Client: What is the target, and which sequences are we working from? The target chain is: MGVPEELKAKRCELAGRARELAAALAELQAQIAAVDKVTSIYEPEWKPDEQPKKRRGRPPMAMSAKELDKLIGGTNKRQMTIEILRTARRPLSTAECAQEFATRHGLSGDDPRVALIGNRLSSILDALQKAGRVRHAGMLDGHSRQWEIAA
The starting nanobody, a single-domain antibody of 122 residues, is: QVQLQESGGGLVQAGGSLRLSCAVSGSISGIYIMGWYRQAPGKQREFVASILDDGSTYYRDSVKGRFTISRDNAKNTVYLQMNSLKPEDTAVYYCNAAKKNEYRPYGTDHYWGQGTQVTVSS

Here is the predicted structure of the unmutated complex.
Amino acid sequence: MGVPEELKAKRCELAGRARELAAALAELQAQIAAVDKVTSIYEPEWKPDEQPKKRRGRPPMAMSAKELDKLIGGTNKRQMTIEILRTARRPLSTAECAQEFATRHGLSGDDPRVALIGNRLSSILDALQKAGRVRHAGMLDGHSRQWEIAA
Amino acid sequence: QVQLQESGGGLVQAGGSLRLSCAVSGSISGIYIMGWYRQAPGKQREFVASILDDGSTYYRDSVKGRFTISRDNAKNTVYLQMNSLKPEDTAVYYCNAAKKNEYRPYGTDHYWGQGTQVTVSS
Repeated sequence: MGVPEELKAKRCELAGRARELAAALAELQAQIAAVDKVTSIYEPEWKPDEQPKKRRGRPPMAMSAKELDKLIGGTNKRQMTIEILRTARRPLSTAECAQEFATRHGLSGDDPRVALIGNRLSSILDALQKAGRVRHAGMLDGHSRQWEIAA
Repeated sequence: QVQLQESGGGLVQAGGSLRLSCAVSGSISGIYIMGWYRQAPGKQREFVASILDDGSTYYRDSVKGRFTISRDNAKNTVYLQMNSLKPEDTAVYYCNAAKKNEYRPYGTDHYWGQGTQVTVSS
């Protein structure tokens, strides 16, 4: 196999890997949009004692409101929410706002506690919309309201 | 990996100033947020200030107007200028960097320094 053939073979391999990653990303993104494909992420993993679908809509461990306030307290949550939307330069769902909010407080954006942050941000976003600071920008996947800076 | 080295802590009188530095090295490509956190004895770590790669800054309410976070990209160093220090600012200060996880959508990796002690005497 000559050098040009080796390069063509490598390109084919890399292109295949890119397609595989894109498919995995699409599956993960669907799950973040609250679609019911969460289990597809874990199917490649070996888990013979997999728990029967964890009581849907109910997290196995919950953070109290007091613990959440200690984690994200002492900051101007309205201003940070506005800054997140301004920096995104595209509409975001409440969940997407919460993911970035978590990162800015030292958590991973996929931390299970992000849902609790989202509950807090839902009230903040509603208030910002009533104040004219943000506006509705449609629905993400028919389930999640999208938000954007009004002006 | 990303390594963070803080410096500039020490003992200072109330009303005084200190400047903390955080030198960043290693695989720094993809870092989009850097910041400072602090932890006093017996308390949870708390956010202090952050700076994004576009220069936007954000501060804890209790330090706003007294602390300034800044970045020198040529030196890969982040600074925290702390003015009008109060005894309640006494804590170990940690530098933090975050970047998007390559394999998990919305996942982020956080990297922490070992901390530098700031003590403000009354």

Consultant: The target is a DUF3489 domain-containing protein from Phyllobacteriaceae, and the sequence may be only one domain of it. DUF means "domain of unknown function". A model generated the interfaces discussed here, and the binding effects are predictions from scoring them; nothing is measured. Residues are numbered sequentially along each chain, not by an antibody scheme.

Client: Where on the target does the nanobody sit?

Consultant: On a surface of helices and loops. The helices offer M80, E83, T87, E96, Q99, E100 and T103, among others. The loops include G74 to N76, R90, L92 and the stretch from G106 to D110. It is a mixed surface: acidic E100 and D110, basic R104, greasy M80 and L92, and plenty of exposed backbone. Both chains have an R104, so I'll say which one I mean.

Client: Start with CDR3 of the binder. If T to F at position 108 were made, would you call the result a stronger or weaker binder?

Consultant: Weaker, and by a large margin in the prediction. In the parent sequence, T108 hydrogen-bonds to target T103 and to the backbone of G109, while its own backbone bonds to S108. With F, the model can't settle on a trustworthy placement, so there are no new contacts to read. F is much bulkier and can't form side-chain hydrogen bonds, which probably suits this polar spot badly. The parent sequence stays as it is.

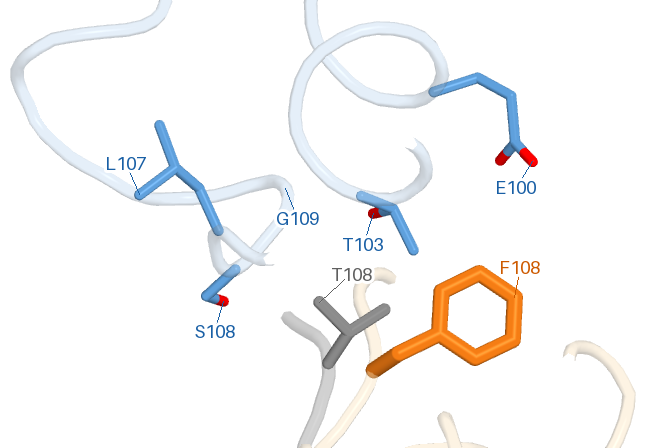
T to F at position 108, laid onto the earlier design's pose, with the old side chain gray, the new one orange, and target residues including T103, S108 and G109 blue. Only one of the repeated predictions is pictured each time, with dashes for its possible hydrogen bonds; a bond that most other predictions lack is treated as absent in the text.

Client: Same position, other extreme. Gain, loss or no change from T to G at position 108?

Consultant: Gain, as predicted. The threonine's side-chain bonds disappear, but the glycine's backbone now bonds to T103 and to the backbone of G109. Nearby, G107 gains a backbone bond to E100, Y106 shifts its packing from Q99 to L92, and the binder's R104 packs against G109. The salt bridge from K100 to E100 is lost. Perhaps having no side chain lets the loop sit closer to the target. G108 is carried forward in the parent sequence.

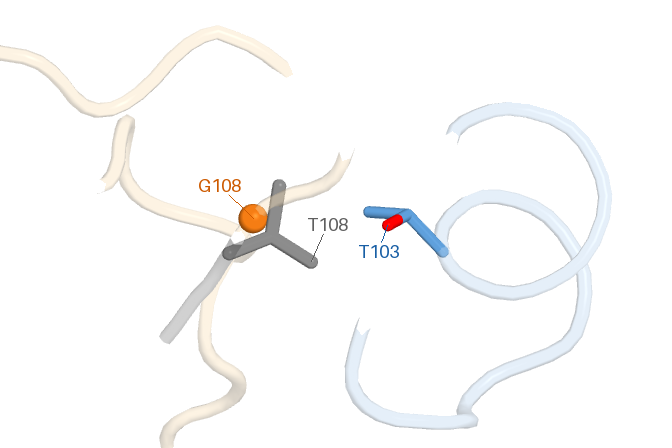
T to G at position 108, with the old binder laid onto the new pose and target residue T103 drawn.

Client: I'm worried a double change, G to Y at position 108 with D to L at position 109, might wreck binding. Should I be?

Consultant: Yes, binding is predicted to worsen greatly. G108 holds T103 and G109 through its backbone, while D109 only grazes S108. The model gives no reliable placement for either new residue. A large side chain at 108 is a plausible culprit, as F also did badly there, but the pair can't be separated. The parent sequence is unchanged.

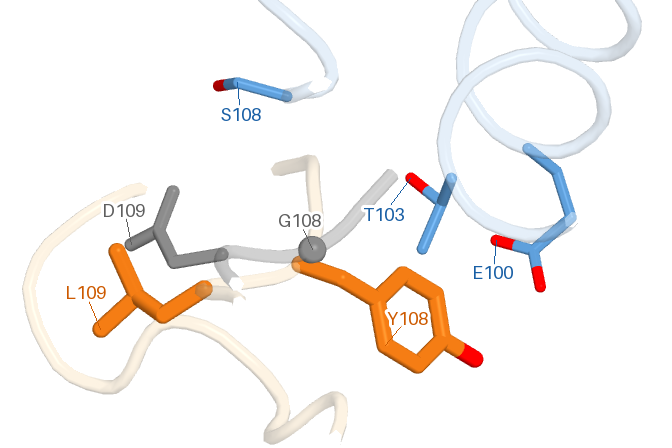
G to Y at position 108 and D to L at position 109, laid onto the earlier design's pose, with target residues E100, T103 and S108.

Client: I'm tempted to drop Y to Q at position 106, also in CDR3, from the panel. Would that mean missing a better binder?

Consultant: No, its predicted binding is about the same. Y106 packs against L92 and E96, and Q106 packs against the same two residues. Evidently this spot doesn't depend on an aromatic ring, since a polar, non-aromatic side chain serves about as well in the model. The parent sequence keeps Y106.

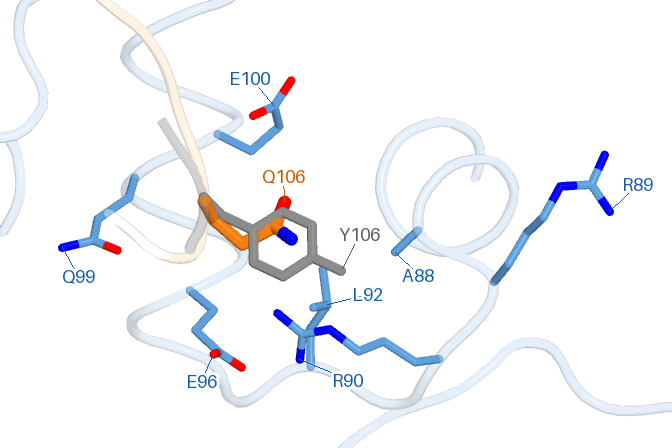
Y to Q at position 106, near target residues including L92 and E96.

Client: True or false: G to A at position 107 would boost the binder's affinity for the target.

Consultant: False; affinity is predicted to drop sharply. G107 sits mid-CDR3 and bonds to E100 through its backbone. With alanine, the model finds no dependable pose, so the fate of that bond can't be read. The change adds only a methyl group, which suggests there is little spare room here. G107 stays in the parent sequence.

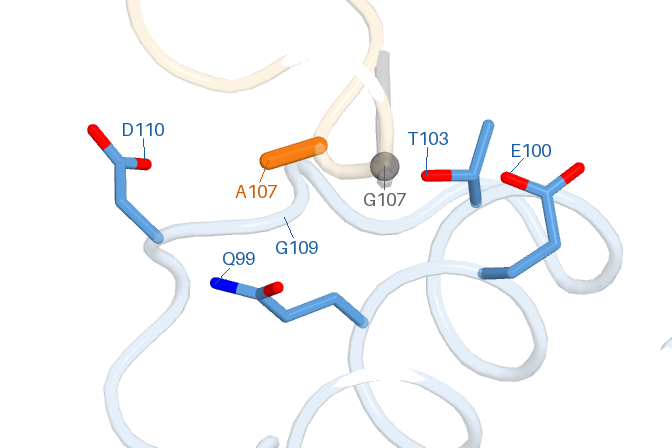
G to A at position 107, laid onto the earlier design's pose, with target residues including Q99, E100 and T103.

Client: Over to CDR2. If Y to N at position 58 were made, would you call the result a stronger or weaker binder?

Consultant: Neither; the prediction is comparable to before. Y58 packs over T75, N76, Q79 and M80, and its side chain bonds to the backbone of N76. N58 keeps only the M80 packing but hydrogen-bonds to E83, and the binder's Y37 gains a bond to the backbone of target R104. The new polar contacts may offset the lost packing. The parent sequence keeps Y58.

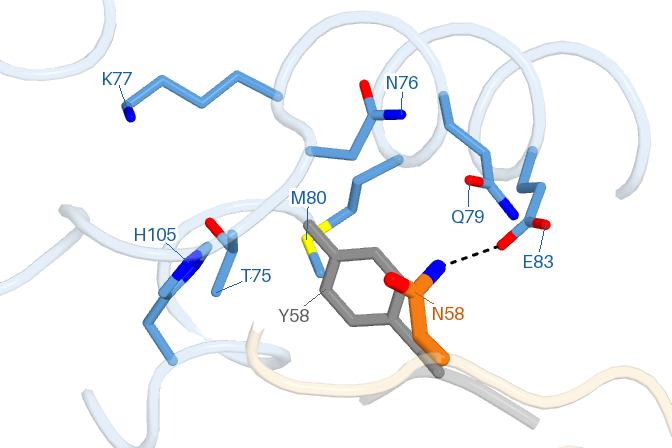
Y to N at position 58, with target residues including N76, M80 and E83.

Client: Gain, loss or no change from P to L at position 105, in CDR3?

Consultant: Loss, a clear one in the prediction. The contacts don't explain it: P105 makes only marginal contact with R90 and E96, and so does L105. The parent sequence keeps its proline.

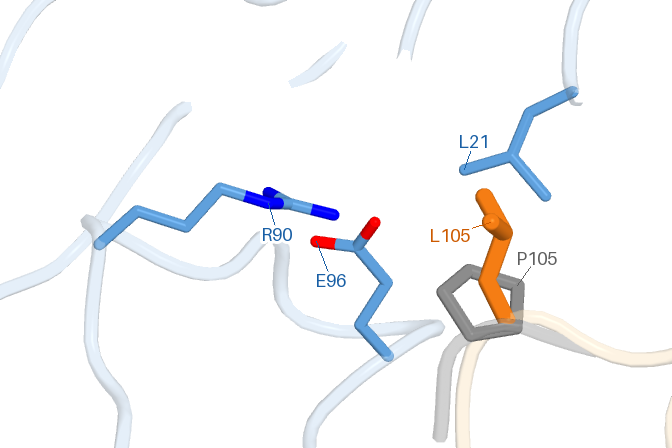
P to L at position 105, with the old binder laid onto the new pose and target residues L21, R90 and E96 drawn.

Client: I'm worried that Y to F at position 32, in CDR1, together with Y to A at position 58 might wreck binding. Should I be?

Consultant: Yes, a large drop is predicted. Y32 packs on E100 and hydrogen-bonds to it, and Y58 covers the T75 to M80 area. The first change removes a hydroxyl and the second a whole aromatic ring, so both a polar contact and packing are at risk. The model places neither new residue with confidence, and this variant can't say which change matters more. Neither is carried forward.

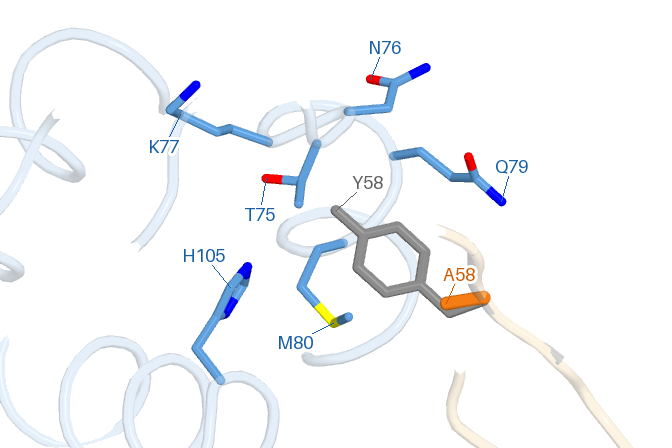
Y to A at position 58, one of the two changes, laid onto the earlier design's pose, with target residues including T75, Q79 and M80.

Client: I'm tempted to drop another pair: I to L at position 33, in CDR1, with Y to Q at position 106. Would that mean missing a better binder?

Consultant: Yes, keep it; it is predicted to bind better. L33 still packs on target R104, as I33 did, and Q106 still packs on L92 and E96. Around them, L52 now packs on target R104 and the backbone of P105 bonds to R90, while the binder's R104 no longer packs on G109. Y to Q alone was about neutral on this same parent, so the gain seems to need the leucine, though I to L wasn't tested alone. Both changes join the parent sequence.

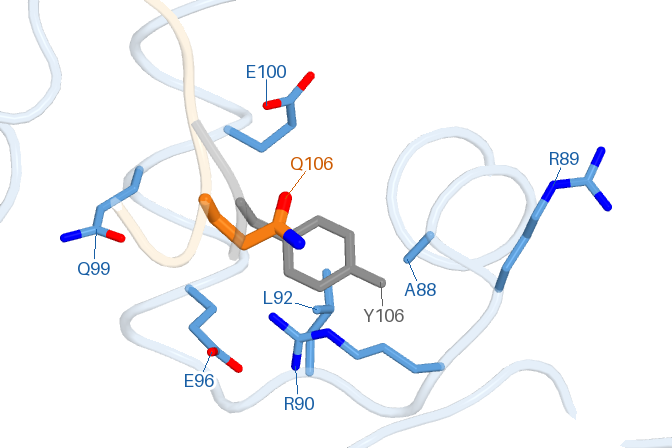
Y to Q at position 106, one of the two changes, with target residues including R90, L92 and E96.

Client: True or false: L to F at position 33 would boost the binder's affinity for the target.

Consultant: False; affinity is predicted to go down. Both side chains pack on target R104, so the listed contacts don't show why. The extra bulk of an aromatic ring may fit less well here. L33 stays in the parent sequence.

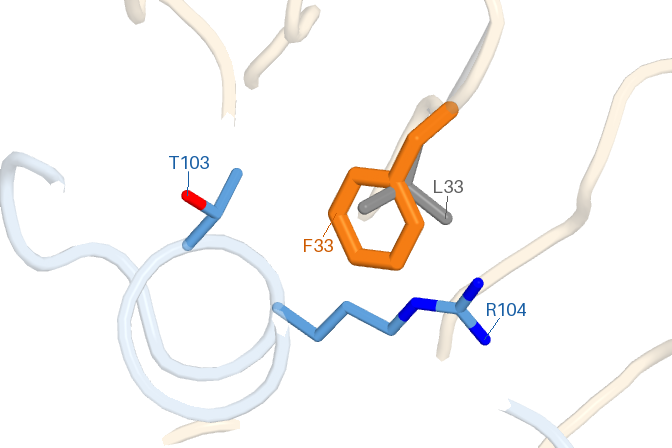
L to F at position 33, with the old binder laid onto the new pose and target residues T103 and R104 drawn.

Client: The parent sequence has changed since we discussed position 107. If G to A at position 107 were made now, would you call the result a stronger or weaker binder?

Consultant: Weaker, again by a large predicted margin. This time there is a pose to read. The backbone bond from 107 to E100 is gone, and A107 packs on Q99 instead. Q106 picks up backbone bonds to E100 and T103, and L33 reaches T103, but P105 loses its bond to R90. Those replacements evidently don't compensate. Even a small side chain seems too much here, so G107 stays.

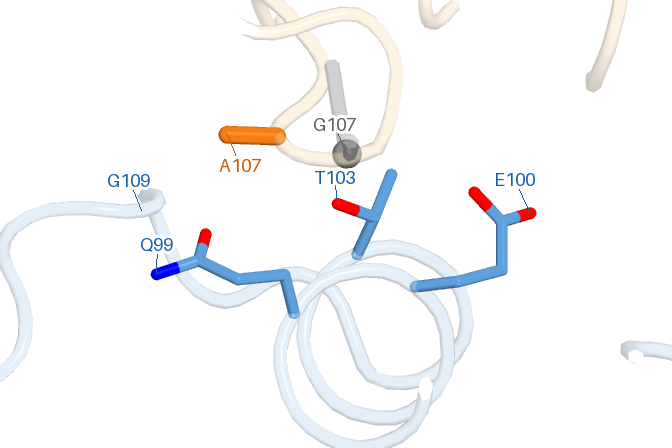
G to A at position 107 in the updated parent sequence, with target residues Q99, E100, T103 and G109.

Client: Gain, loss or no change from Y to F at position 58?

Consultant: Gain, in the prediction. Y58 hydrogen-bonds to T75 and to the backbone of N76 while packing on N76, Q79 and M80. F58 gives up both bonds and packs on T75, Q79, M80 and E83. Y37 now packs on target R104 and L52 on T87, though Y37 loses its bond to the backbone of G106 and R60 its bond to the backbone of G73. A greasier ring probably suits the packing around M80. F58 enters the parent sequence.

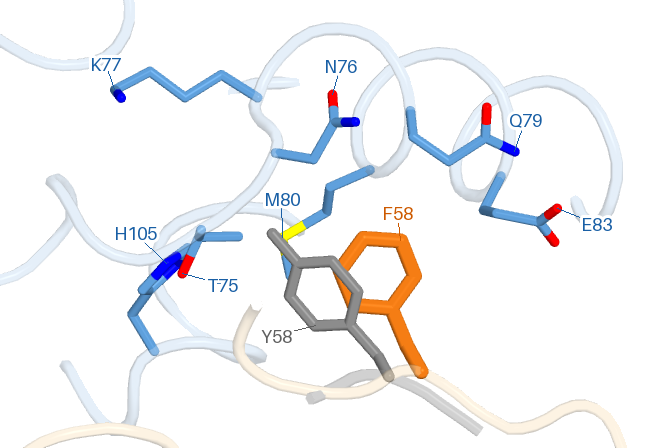
Y to F at position 58, with target residues including T75, Q79, M80 and E83.

Client: I'm worried F to H at position 58 with G to L at position 107 might wreck binding. Should I be?

Consultant: Yes, binding is predicted to fall sharply. H58 keeps M80 and E83 but loses T75 and Q79. L107 packs on G109, without the backbone bond to E100. Y37 loses its packing on target R104, L52 on T87 and Q106 on L92; a bond from Y37 to the backbone of G106 is the one gain. The damage can't be divided between the changes, though the leucine fits the pattern of side chains failing at 107. The parent sequence stands.

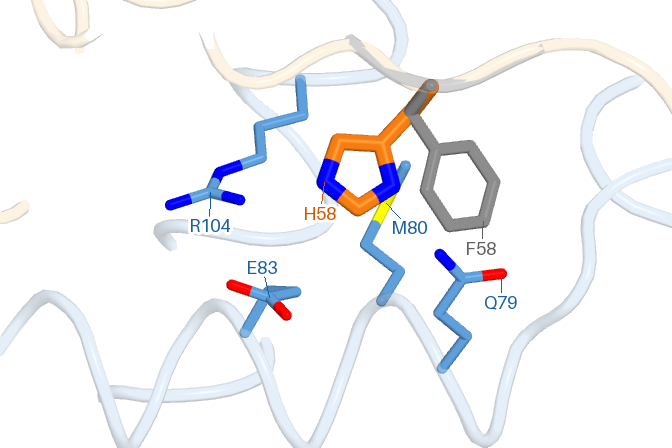
F to H at position 58, one of the two changes, with the old binder laid onto the new pose and target residues including M80 and E83.

Client: I'm tempted to drop Y to F at position 32 from the panel, now as a single change. Would that mean missing a better binder?

Consultant: No, drop it; predicted binding declines steeply. Y32 packs on E100 and hydrogen-bonds to it, whereas F32 only brushes E100 and T103. R45 and R60 gain bonds to the backbones of G106 and G73, but Y37 loses target R104 and L52 loses T87. The two side chains differ only by a hydroxyl, so the lost polar contact with acidic E100 is the likely cause. Y32 stays.

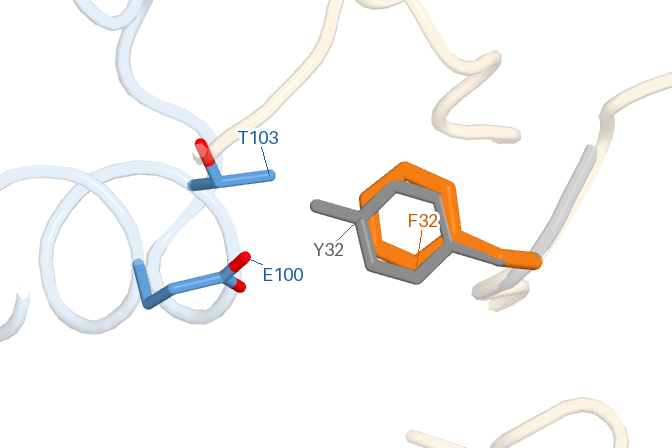
Y to F at position 32, with the old binder laid onto the new pose and target residues E100 and T103 drawn.

Client: True or false: F to L at position 58 would boost the binder's affinity for the target.

Consultant: False; a large loss of affinity is predicted. F58 packs on T75, Q79, M80 and E83, while L58 keeps only M80. Y37 also lets go of target R104, and a new hydrogen bond from Q106 to R90 doesn't make up the difference. Leucine is greasy too, but it is smaller and has no ring, so it probably covers too little surface. F58 remains.

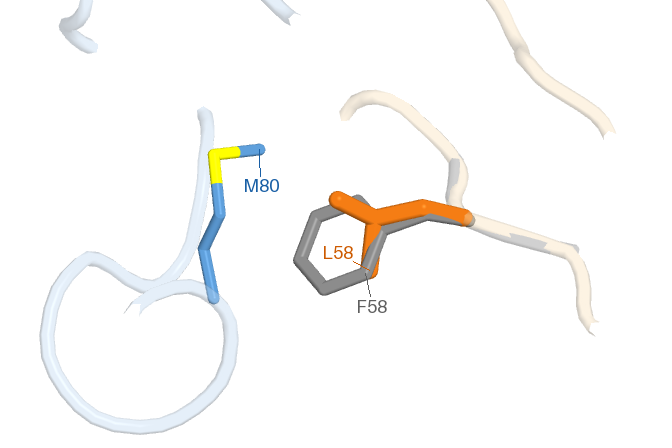
F to L at position 58, with the old binder laid onto the new pose and target residue M80 drawn.

Client: If L to Y at position 52, in CDR2, and G to K at position 107 were made together, would you call the result a stronger or weaker binder?

Consultant: Weaker, with a large predicted drop. L52 packs on T87 and target R104, and G107 bonds to E100 through its backbone. Neither replacement gets a trustworthy placement. Both are much larger than what they replace, so crowding is plausible, but the variant doesn't show which one does the harm. The parent sequence is unchanged.

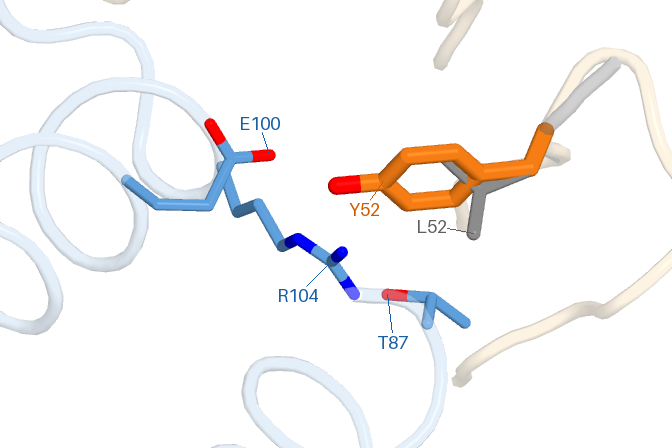
L to Y at position 52, one of the two changes, laid onto the earlier design's pose, with target residues T87, E100 and R104.

Client: Gain, loss or no change from Y to T at position 32 with G to A at position 108?

Consultant: Loss, and a large one by prediction. Y32 serves E100, and the backbone of G108 bonds to T103. The model can't place T32 or A108 reliably. Threonine keeps a hydroxyl but lacks the tyrosine's size and ring, so it may not replace the E100 contact. How much the alanine contributes is unknown. Neither change is kept.

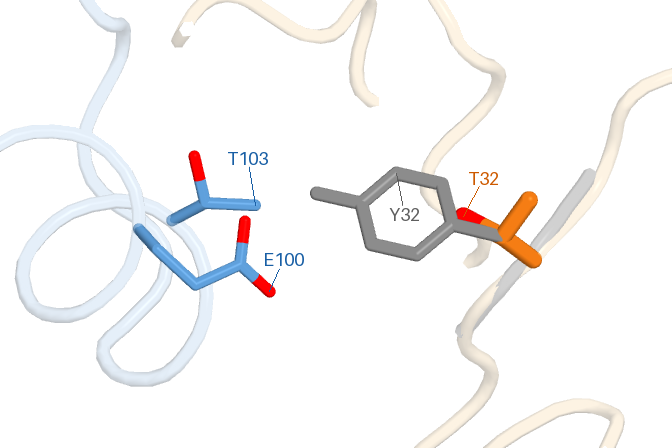
Y to T at position 32, one of the two changes, laid onto the earlier design's pose, with target residues E100 and T103.

Client: I'm worried L to I at position 52 might wreck binding. Should I be?

Consultant: No, it seems to leave predicted binding alone. L52 packs on T87 and target R104; I52 keeps T87 only, and Y37 also loses its packing on target R104. The two side chains are similar in size and greasiness, which may be why so little changes overall. The parent sequence keeps L52.

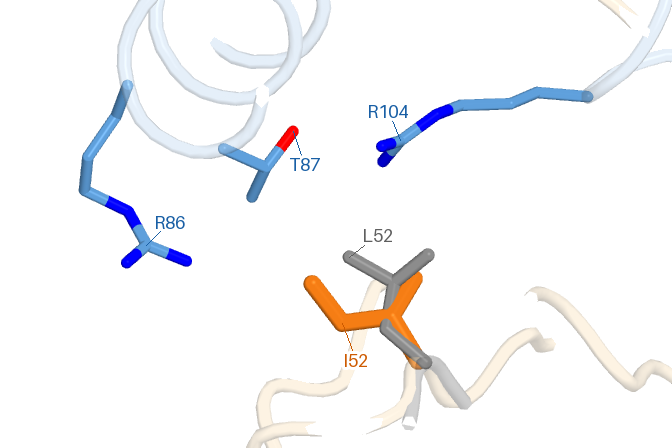
L to I at position 52, with target residues R86, T87 and R104.

Client: So which design is the overall best?

Consultant: The parent sequence as it now stands, with L33, F58, Q106 and G108 in place of I, Y, Y and T. It is predicted to bind far better than the starting nanobody, and its modelled interface is a confident one. The full sequence is: QVQLQESGGGLVQAGGSLRLSCAVSGSISGIYLMGWYRQAPGKQREFVASILDDGSTFYRDSVKGRFTISRDNAKNTVYLQMNSLKPEDTAVYYCNAAKKNEYRPQGGDHYWGQGTQVTVSS

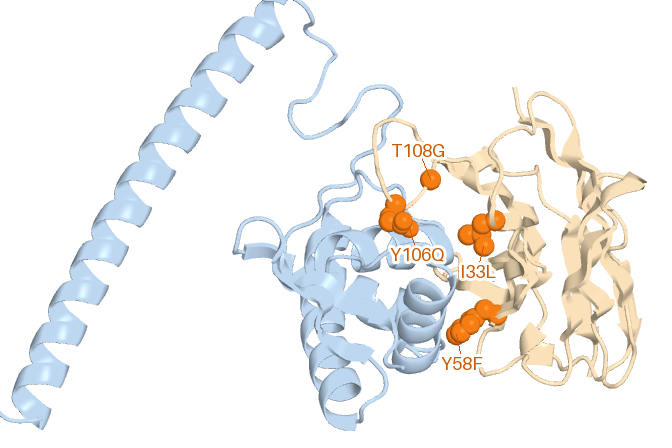
The whole final complex, with the target pale blue, the binder pale orange, and the side chains that differ from the start shown as orange spheres.

Client: What does this target want from a binder?

Consultant: The predictions favor a tyrosine at 32, facing E100. Removing only its hydroxyl is costly, so both ring and hydroxyl appear to matter. At 58, they favor a greasy aromatic over T75, Q79, M80 and E83: F is predicted to beat Y, and L falls well short.

Client: And the tip of CDR3?

Consultant: Keep glycine at 107 and 108, where the backbone bonds to E100 and T103. Alanine alone fails twice at 107. At 108, glycine beats threonine and phenylalanine fails; tyrosine and alanine were tried only alongside other changes, so they are weaker evidence.

Client: Which positions are more forgiving?

Consultant: Position 106 accepts Y or Q against L92 and E96. Position 52 accepts L or I near T87; Y failed there, but only alongside a change at 107. At 33, L is favored over F against target R104, and probably over I, though that came paired with the change at 106. Keep P105 too, even though its contacts don't explain why.

Client: Anything untested that still looks important?

Consultant: The binder's R104 forms a salt bridge with D110, H110 reaches T103, G106 and L107, and D61 bonds to the backbone of G74. They look worth keeping, but no variant tests them. Above all, the predictions advise against bulk at the CDR3 glycines, and against losing the hydroxyl at 32 or the aromatic ring now at 58.